Interviewer: The target is a type II toxin-antitoxin system RelE/ParE family toxin from Endozoicomonas: MKVRLSVAARDDYRKIATYLDEHCPAVTDRILDTLKFNLDRLQDHPMAGNKVGRYRKIQVVGTPYVMYYLLTTSELLVVRIFHEKQKR

The starting nanobody, numbered sequentially, is: DVQLVESGGGLVQPGGSLRLSCAYSGSTRSIDVMDWYRQAPGKERELVAGIVFRRGGYADSTNYADSVKGRFTISRDSAKNTVYLQMNSLKPEDTAVYYCNAQALRGGRVYDYWGQGTQVTVSS

Predicted structure:
Amino acid sequence: MKVRLSVAARDDYRKIATYLDEHCPAVTDRILDTLKFNLDRLQDHPMAGNKVGRYRKIQVVGTPYVMYYLLTTSELLVVRIFHEKQKR
Amino acid sequence: DVQLVESGGGLVQPGGSLRLSCAYSGSTRSIDVMDWYRQAPGKERELVAGIVFRRGGYADSTNYADSVKGRFTISRDSAKNTVYLQMNSLKPEDTAVYYCNAQALRGGRVYDYWGQGTQVTVSS
């Protein structure tokens, strides 16, 4: 299944990369590579995330990030990438 | 909050066409997906068609139940804040109350909104 990021999710990714470079530069490459690996894995396992209404929610193992996505017939759209502790 | 209002239902002969409209209003910027469901008497509500909003100049993504593929088309006019269901080649088994649904993601929480429904009757 084809995986795409929404405009908002691409912006989330850029903000995550900027934050990590500024505050945790030693782990930036590992976290971003892990995010990319899990995006690629969703192509083969589109139903891996837990259903929350029409959305699916998946923890990105090895990072503090969660992805929300939507499925259509042929596409998976990542809607947001949030830090698992969103209550700030 | 989000409000959904369906319209366009009615009585039609087999083989006929109808276009349903779902106008959405209120706090709509966070809506990512809108669906049409239907419920016939004595049956469970079923997904008919869905549209996933793509922004930034990309075309919206759509999906259909197998029973309506090739006959029904879901579309969106974002300038009018309206989602449509064009229903062609209608059959008696399409008779149902049709509901519009919208879902939004805000602050890591999924919100679910329903319209009141519009009746479609296909008389044999």

Designer: All structures and binding outcomes here are computed, not measured.

Interviewer: The first mutant has D35->E in CDR1, with G56->F and Y58->W in CDR2. D35 salt-bridges target R54, G56 grazes target V7, and Y58 hydrogen-bonds to target R10. Is complex formation favoured or disfavoured?

Designer: Disfavoured, in the prediction, with no reliable pose. All three side chains grow, so crowding is plausible. The starting design remains the incumbent.

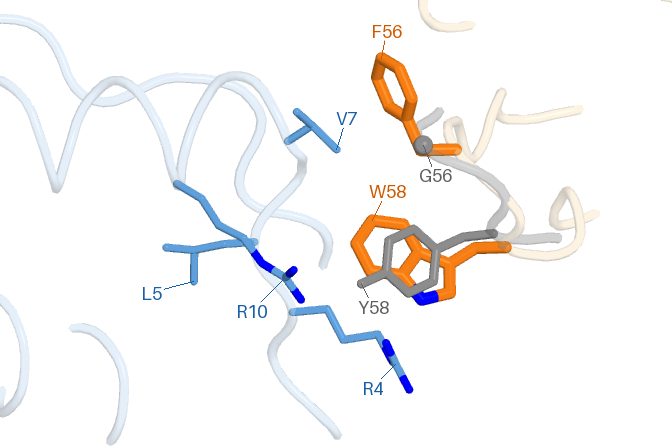
Y58->W and G56->F near target R4, V7 and R10, with old side chains gray, new ones orange and target residues blue. Only one of the repeated predictions is pictured each time, with dashes for its possible hydrogen bonds; only those that persist from model to model count as bonds in the text.

Interviewer: D32 in CDR1 packs against and hydrogen-bonds to target Y55, while G107 in CDR3 has no steady contact. How do D32->N and G107->R alter recognition?

Designer: Predicted recognition improves greatly, making this the incumbent. N32 keeps both interactions and adds target V79, while R107 bonds backbone to backbone with target R88. Binder V33 gains packing on Y55, though binder L105 loses its backbone bond there. Neutral asparagine may suit this partly hydrophobic patch, but neither change is isolated.

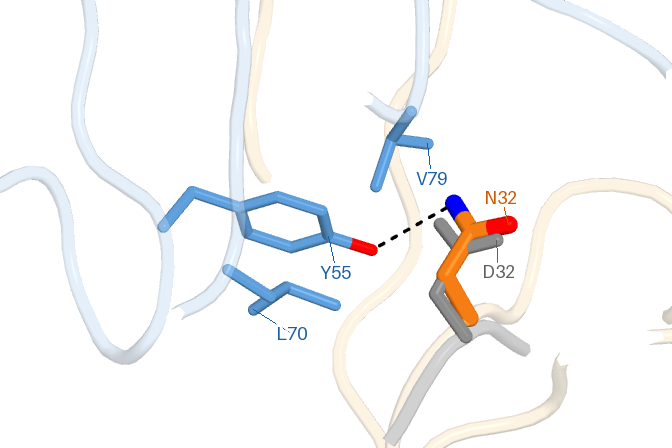
D32->N beside target Y55, L70 and V79.

Interviewer: N32->D and R107->G undo those gains in contact, alongside V52->T in CDR2, where valine packs against target L70 and T72. Is binding worse or better?

Designer: Much worse, the model suggests, and it cannot place the binder confidently. This is the starting design plus V52->T, so threonine's hydroxyl probably suits that hydrophobic contact poorly.

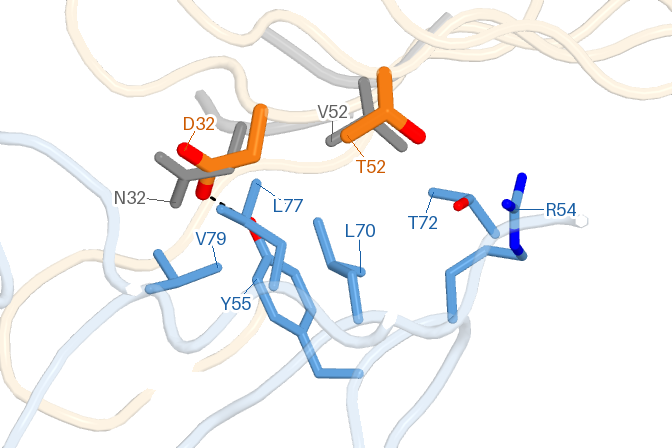
N32->D and V52->T near target Y55, L70, T72 and V79.

Interviewer: Binder D35 pairs with target R54, and the backbone of G108 in CDR3 bonds to target Y68. Do D35->S and G108->P weaken the interaction?

Designer: Yes, severely in the prediction, leaving no trustworthy pose. Serine lacks the charge for a salt bridge, and proline restricts the backbone and has no amide hydrogen. Either could be responsible.

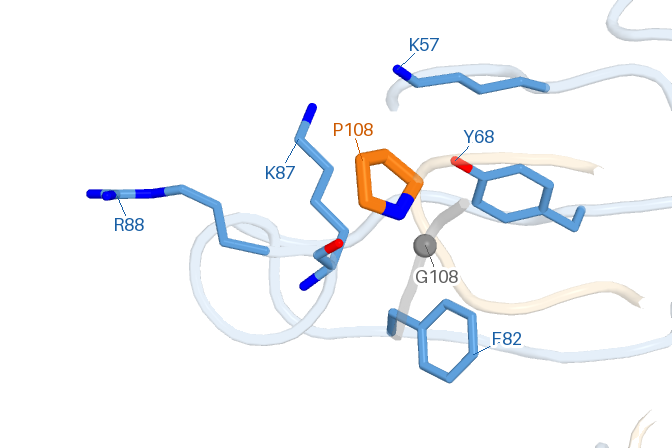
G108->P laid onto the incumbent's pose, near target Y68 and F82.

Interviewer: F53 in CDR2 only brushes target L77. How would F53->N change the interaction?

Designer: It would be expected to weaken it sharply, and no dependable pose emerges. So light a contact cannot explain that; perhaps the phenyl ring supports the loop's shape.

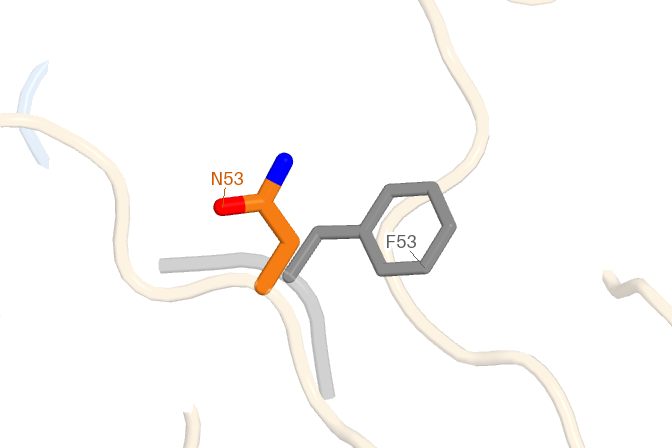
F53->N, with no target residue close enough to draw.

Interviewer: R109 in CDR3 just grazes target Y68. Does R109->L favour complex formation?

Designer: It is strongly disfavoured in the model, with the binder's placement uncertain. The contacts don't explain why, though leucine may be too greasy for this position.

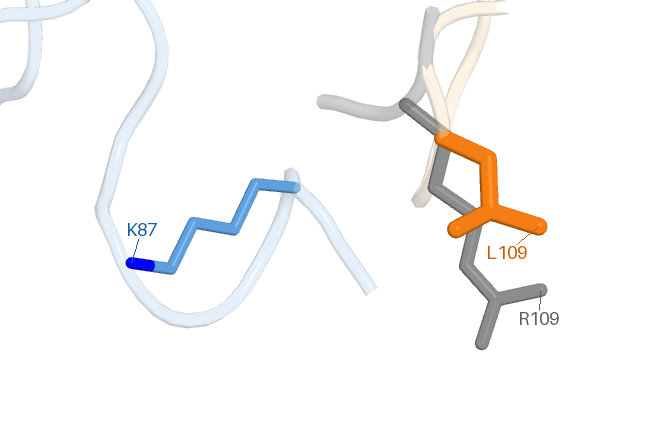
R109->L laid onto the incumbent's pose, near target K87.

Interviewer: D112 in CDR3 makes no lasting target contact. What does D112->S do to recognition?

Designer: Computed recognition improves, and this becomes the incumbent. S112 makes no steady contact either, but binder V52 gains packing on target L77. The benefit is presumably indirect, through charge or loop shape.

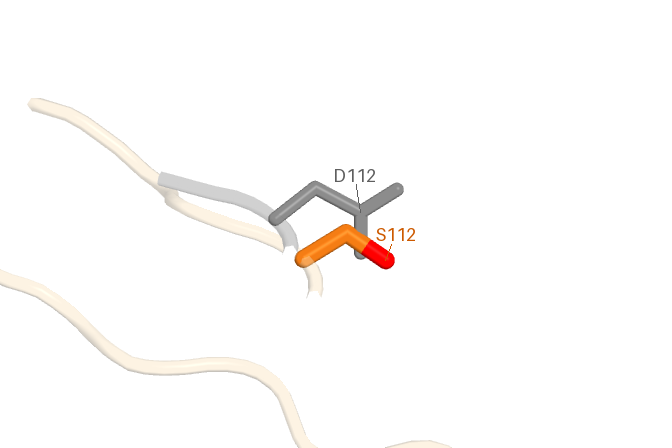
D112->S, with no target residue near enough to show.

Interviewer: Binder R107 now rests against target R88. Does binding get worse or better with R107->F?

Designer: Most likely neither: predicted binding is about the same, so the incumbent stays. Phenylalanine also packs on R88, suggesting that positive charge is dispensable here.

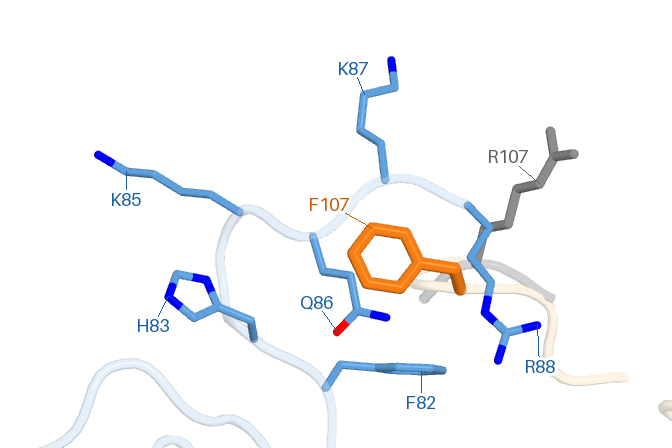
R107->F beside target F82, K87 and R88.

Interviewer: Take D35->V, Q103->I and R107->K. D35 pairs with target R54 and R107 touches target R88. Q103, in CDR3, packs on target G53 and R54 and hydrogen-bonds to R54 and Y55. Is the interaction weakened?

Designer: Yes, greatly, by prediction, and no credible pose remains. Valine and isoleucine side chains can form neither salt bridges nor hydrogen bonds, which probably matters around target R54, though the effects cannot be separated.

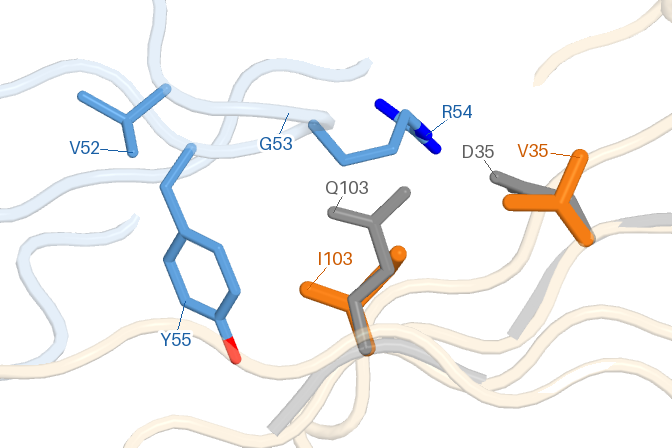
Q103->I and D35->V laid onto the incumbent's pose, near target G53, R54 and Y55.

Interviewer: In CDR2, binder R54 salt-bridges target E75 but sits near the positive target R4. Binder M34 and R55 have no steady contacts. How would M34->V, R54->A and R55->G change the interaction?

Designer: They would strengthen it, according to the model, giving a new incumbent. A54 bonds backbone to backbone with target V7, G55 brushes V7, and V34 stays out of contact. Binder Y58 packs on target V7 and R10 and hydrogen-bonds to R10. Less bulk and repulsion may let CDR2 settle closer, outweighing the lost salt bridge, but the credit belongs to the set.

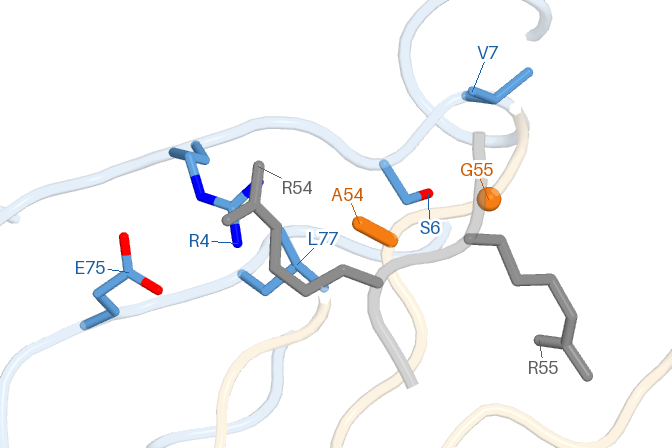
R54->A and R55->G near target R4, V7 and E75.

Interviewer: The backbone of A59 in CDR2 bonds to target R4, and binder R107 now lacks a steady contact. Is complex formation favoured by A59->G with R107->S?

Designer: The prediction strongly disfavours it. G59 merely skims R4, and S107 skims target K87. Binder A54 and Y58 lose their hold on target V7, so glycine may loosen CDR2, although serine could contribute.

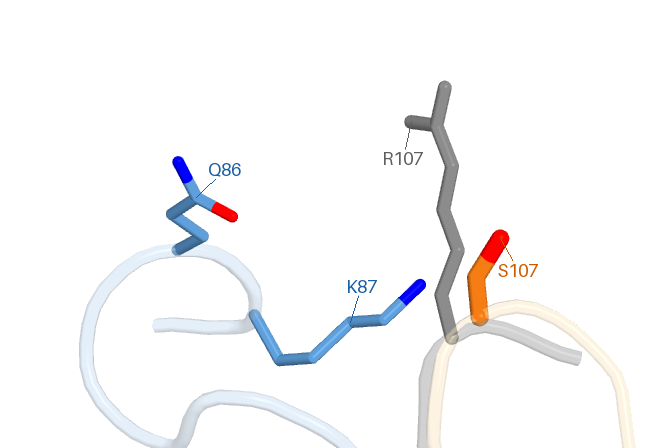
R107->S near target Q86 and K87.

Interviewer: Binder F53 lightly touches target S6 and L77, with R107 still unengaged. How do F53->L and R107->F affect recognition?

Designer: Modelled recognition worsens greatly. F107 packs on target F82 and R88, and L53 grazes L77. However, binder A54 and Y58 lose target V7, and binder S61 trades its hydrogen bond to target E75 for packing. R107->F was neutral in an earlier incumbent, so suspicion falls on F53->L.

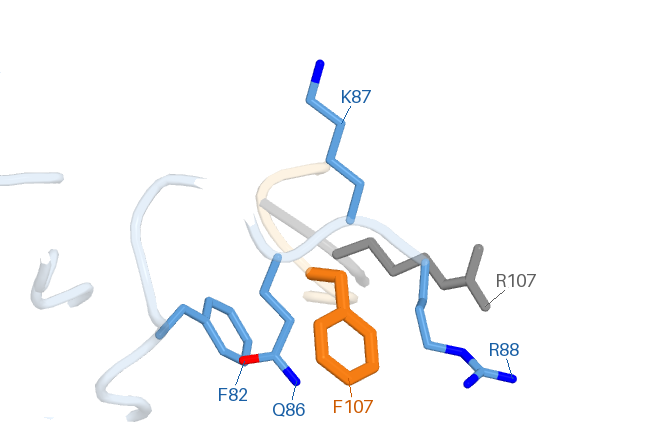
R107->F near target F82, Q86, K87 and R88.

Interviewer: Binder N32 bonds to target Y55 and packs on Y55 and V79, while G108 bonds to target Y68. Is binding worse or better with N32->Y and G108->N?

Designer: Worse, in the prediction. Y32 reaches target A8 and R80 but loses the Y55 hydrogen bond. N108 keeps the backbone bond and adds packing on target Y68 and F82, with hydrogen bonds to Y68 and the H83 backbone. The extra contacts may not repay the lost bond or the strain of replacing glycine.

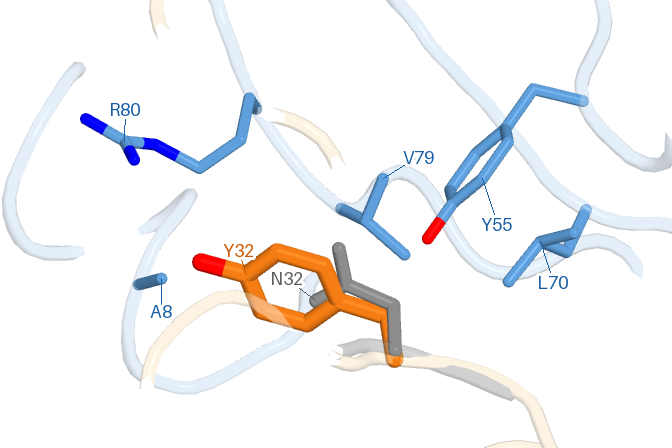
N32->Y among target A8, Y55, V79 and R80.

Interviewer: Binder A54 bonds to the backbone of target V7, and Q103 to that of target R54, also contacting Y55. Do A54->F and Q103->W weaken the interaction?

Designer: Yes, the computed weakening is large. F54 packs on target R4, E75 and L77, and W103 on target G53, R54 and Y55, but the bonds to V7 and R54 disappear. Binder Y58 also loses its packing on target V7 and R10. The large rings seem to displace better-fitting contacts.

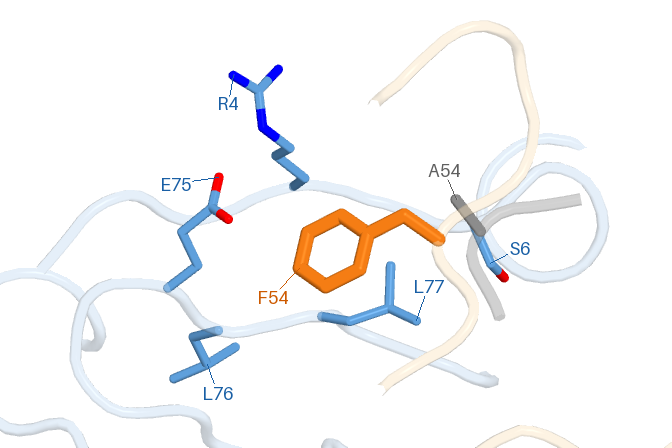
A54->F near target R4, E75 and L77.

Interviewer: Binder F53 brushes target S6 and L77, Y58 engages target V7 and R10, and V110 in CDR3 packs on target V52 and Y55. How would F53->Y, Y58->E and V110->I change the interaction?

Designer: They are predicted to weaken it. E58 salt-bridges target R4 and R10, I110 keeps valine's partners, and Y53 grazes L77. Yet the ring packing at 58 is gone, and binder N32 loses target Y55. Exposed salt bridges may be poor compensation.

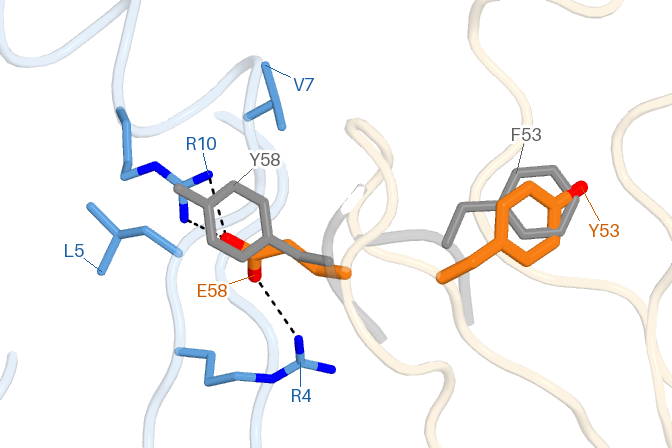
Y58->E and F53->Y near target R4, V7 and R10.

Interviewer: Binder D35 salt-bridges target R54, and R107 has no stable partner. Do D35->E and R107->I favour complex formation?

Designer: They disfavour it, the model indicates. E35 keeps the salt bridge, and I107 packs on target F82, Q86 and K87. But framework N63 loses its hydrogen bond to target R54, and binder G108 its bond to target Y68. Either the longer acid or the branched isoleucine may shift its neighbours.

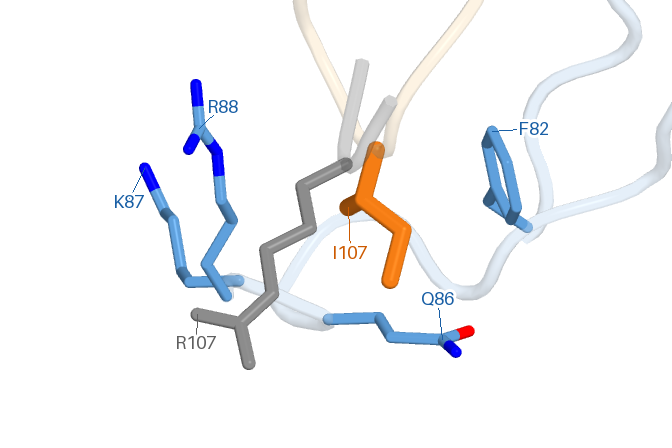
R107->I beside target F82, Q86 and K87.

Interviewer: Which design is best overall?

Designer: The one carrying D32->N, M34->V, R54->A, R55->G, G107->R and D112->S, predicted to bind far better than the start, with a confidently modelled interface: DVQLVESGGGLVQPGGSLRLSCAYSGSTRSINVVDWYRQAPGKERELVAGIVFAGGGYADSTNYADSVKGRFTISRDSAKNTVYLQMNSLKPEDTAVYYCNAQALRRGRVYSYWGQGTQVTVSS

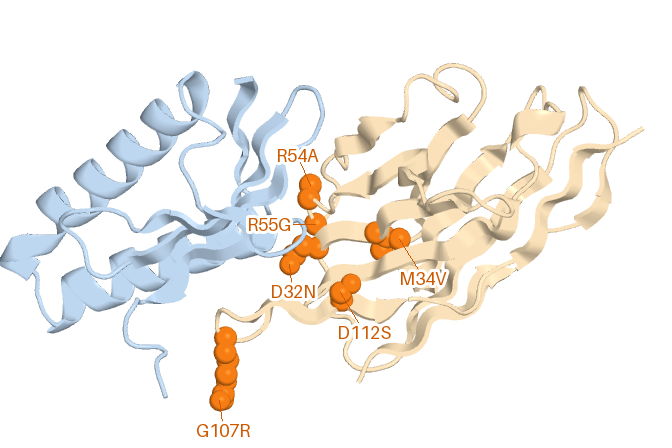
The final complex, with the target pale blue, the binder pale orange and changed side chains as orange spheres.

Interviewer: What does this target want from a binder?

Designer: The predictions favour hydrophobic V33, L105 and V110 around target Y55, with a neutral hydrogen-bonding side chain at binder 32. Target R54 is best met by the short acid D35 and polar Q103 and N63. Binder V52 supplies nonpolar packing on target L70 and L77, S61 bonds to target T72 and E75, and G108 offers its backbone to target Y68.

In CDR2, they favour small residues at 54 and 55, alanine at 59 and tyrosine at 58, facing target R4, V7 and R10. Keep binder F53 and R109 despite their light contacts, and prefer serine to aspartate at 112. Avoid positive charge near target R4, and bulk that adds contacts at the expense of existing hydrogen bonds.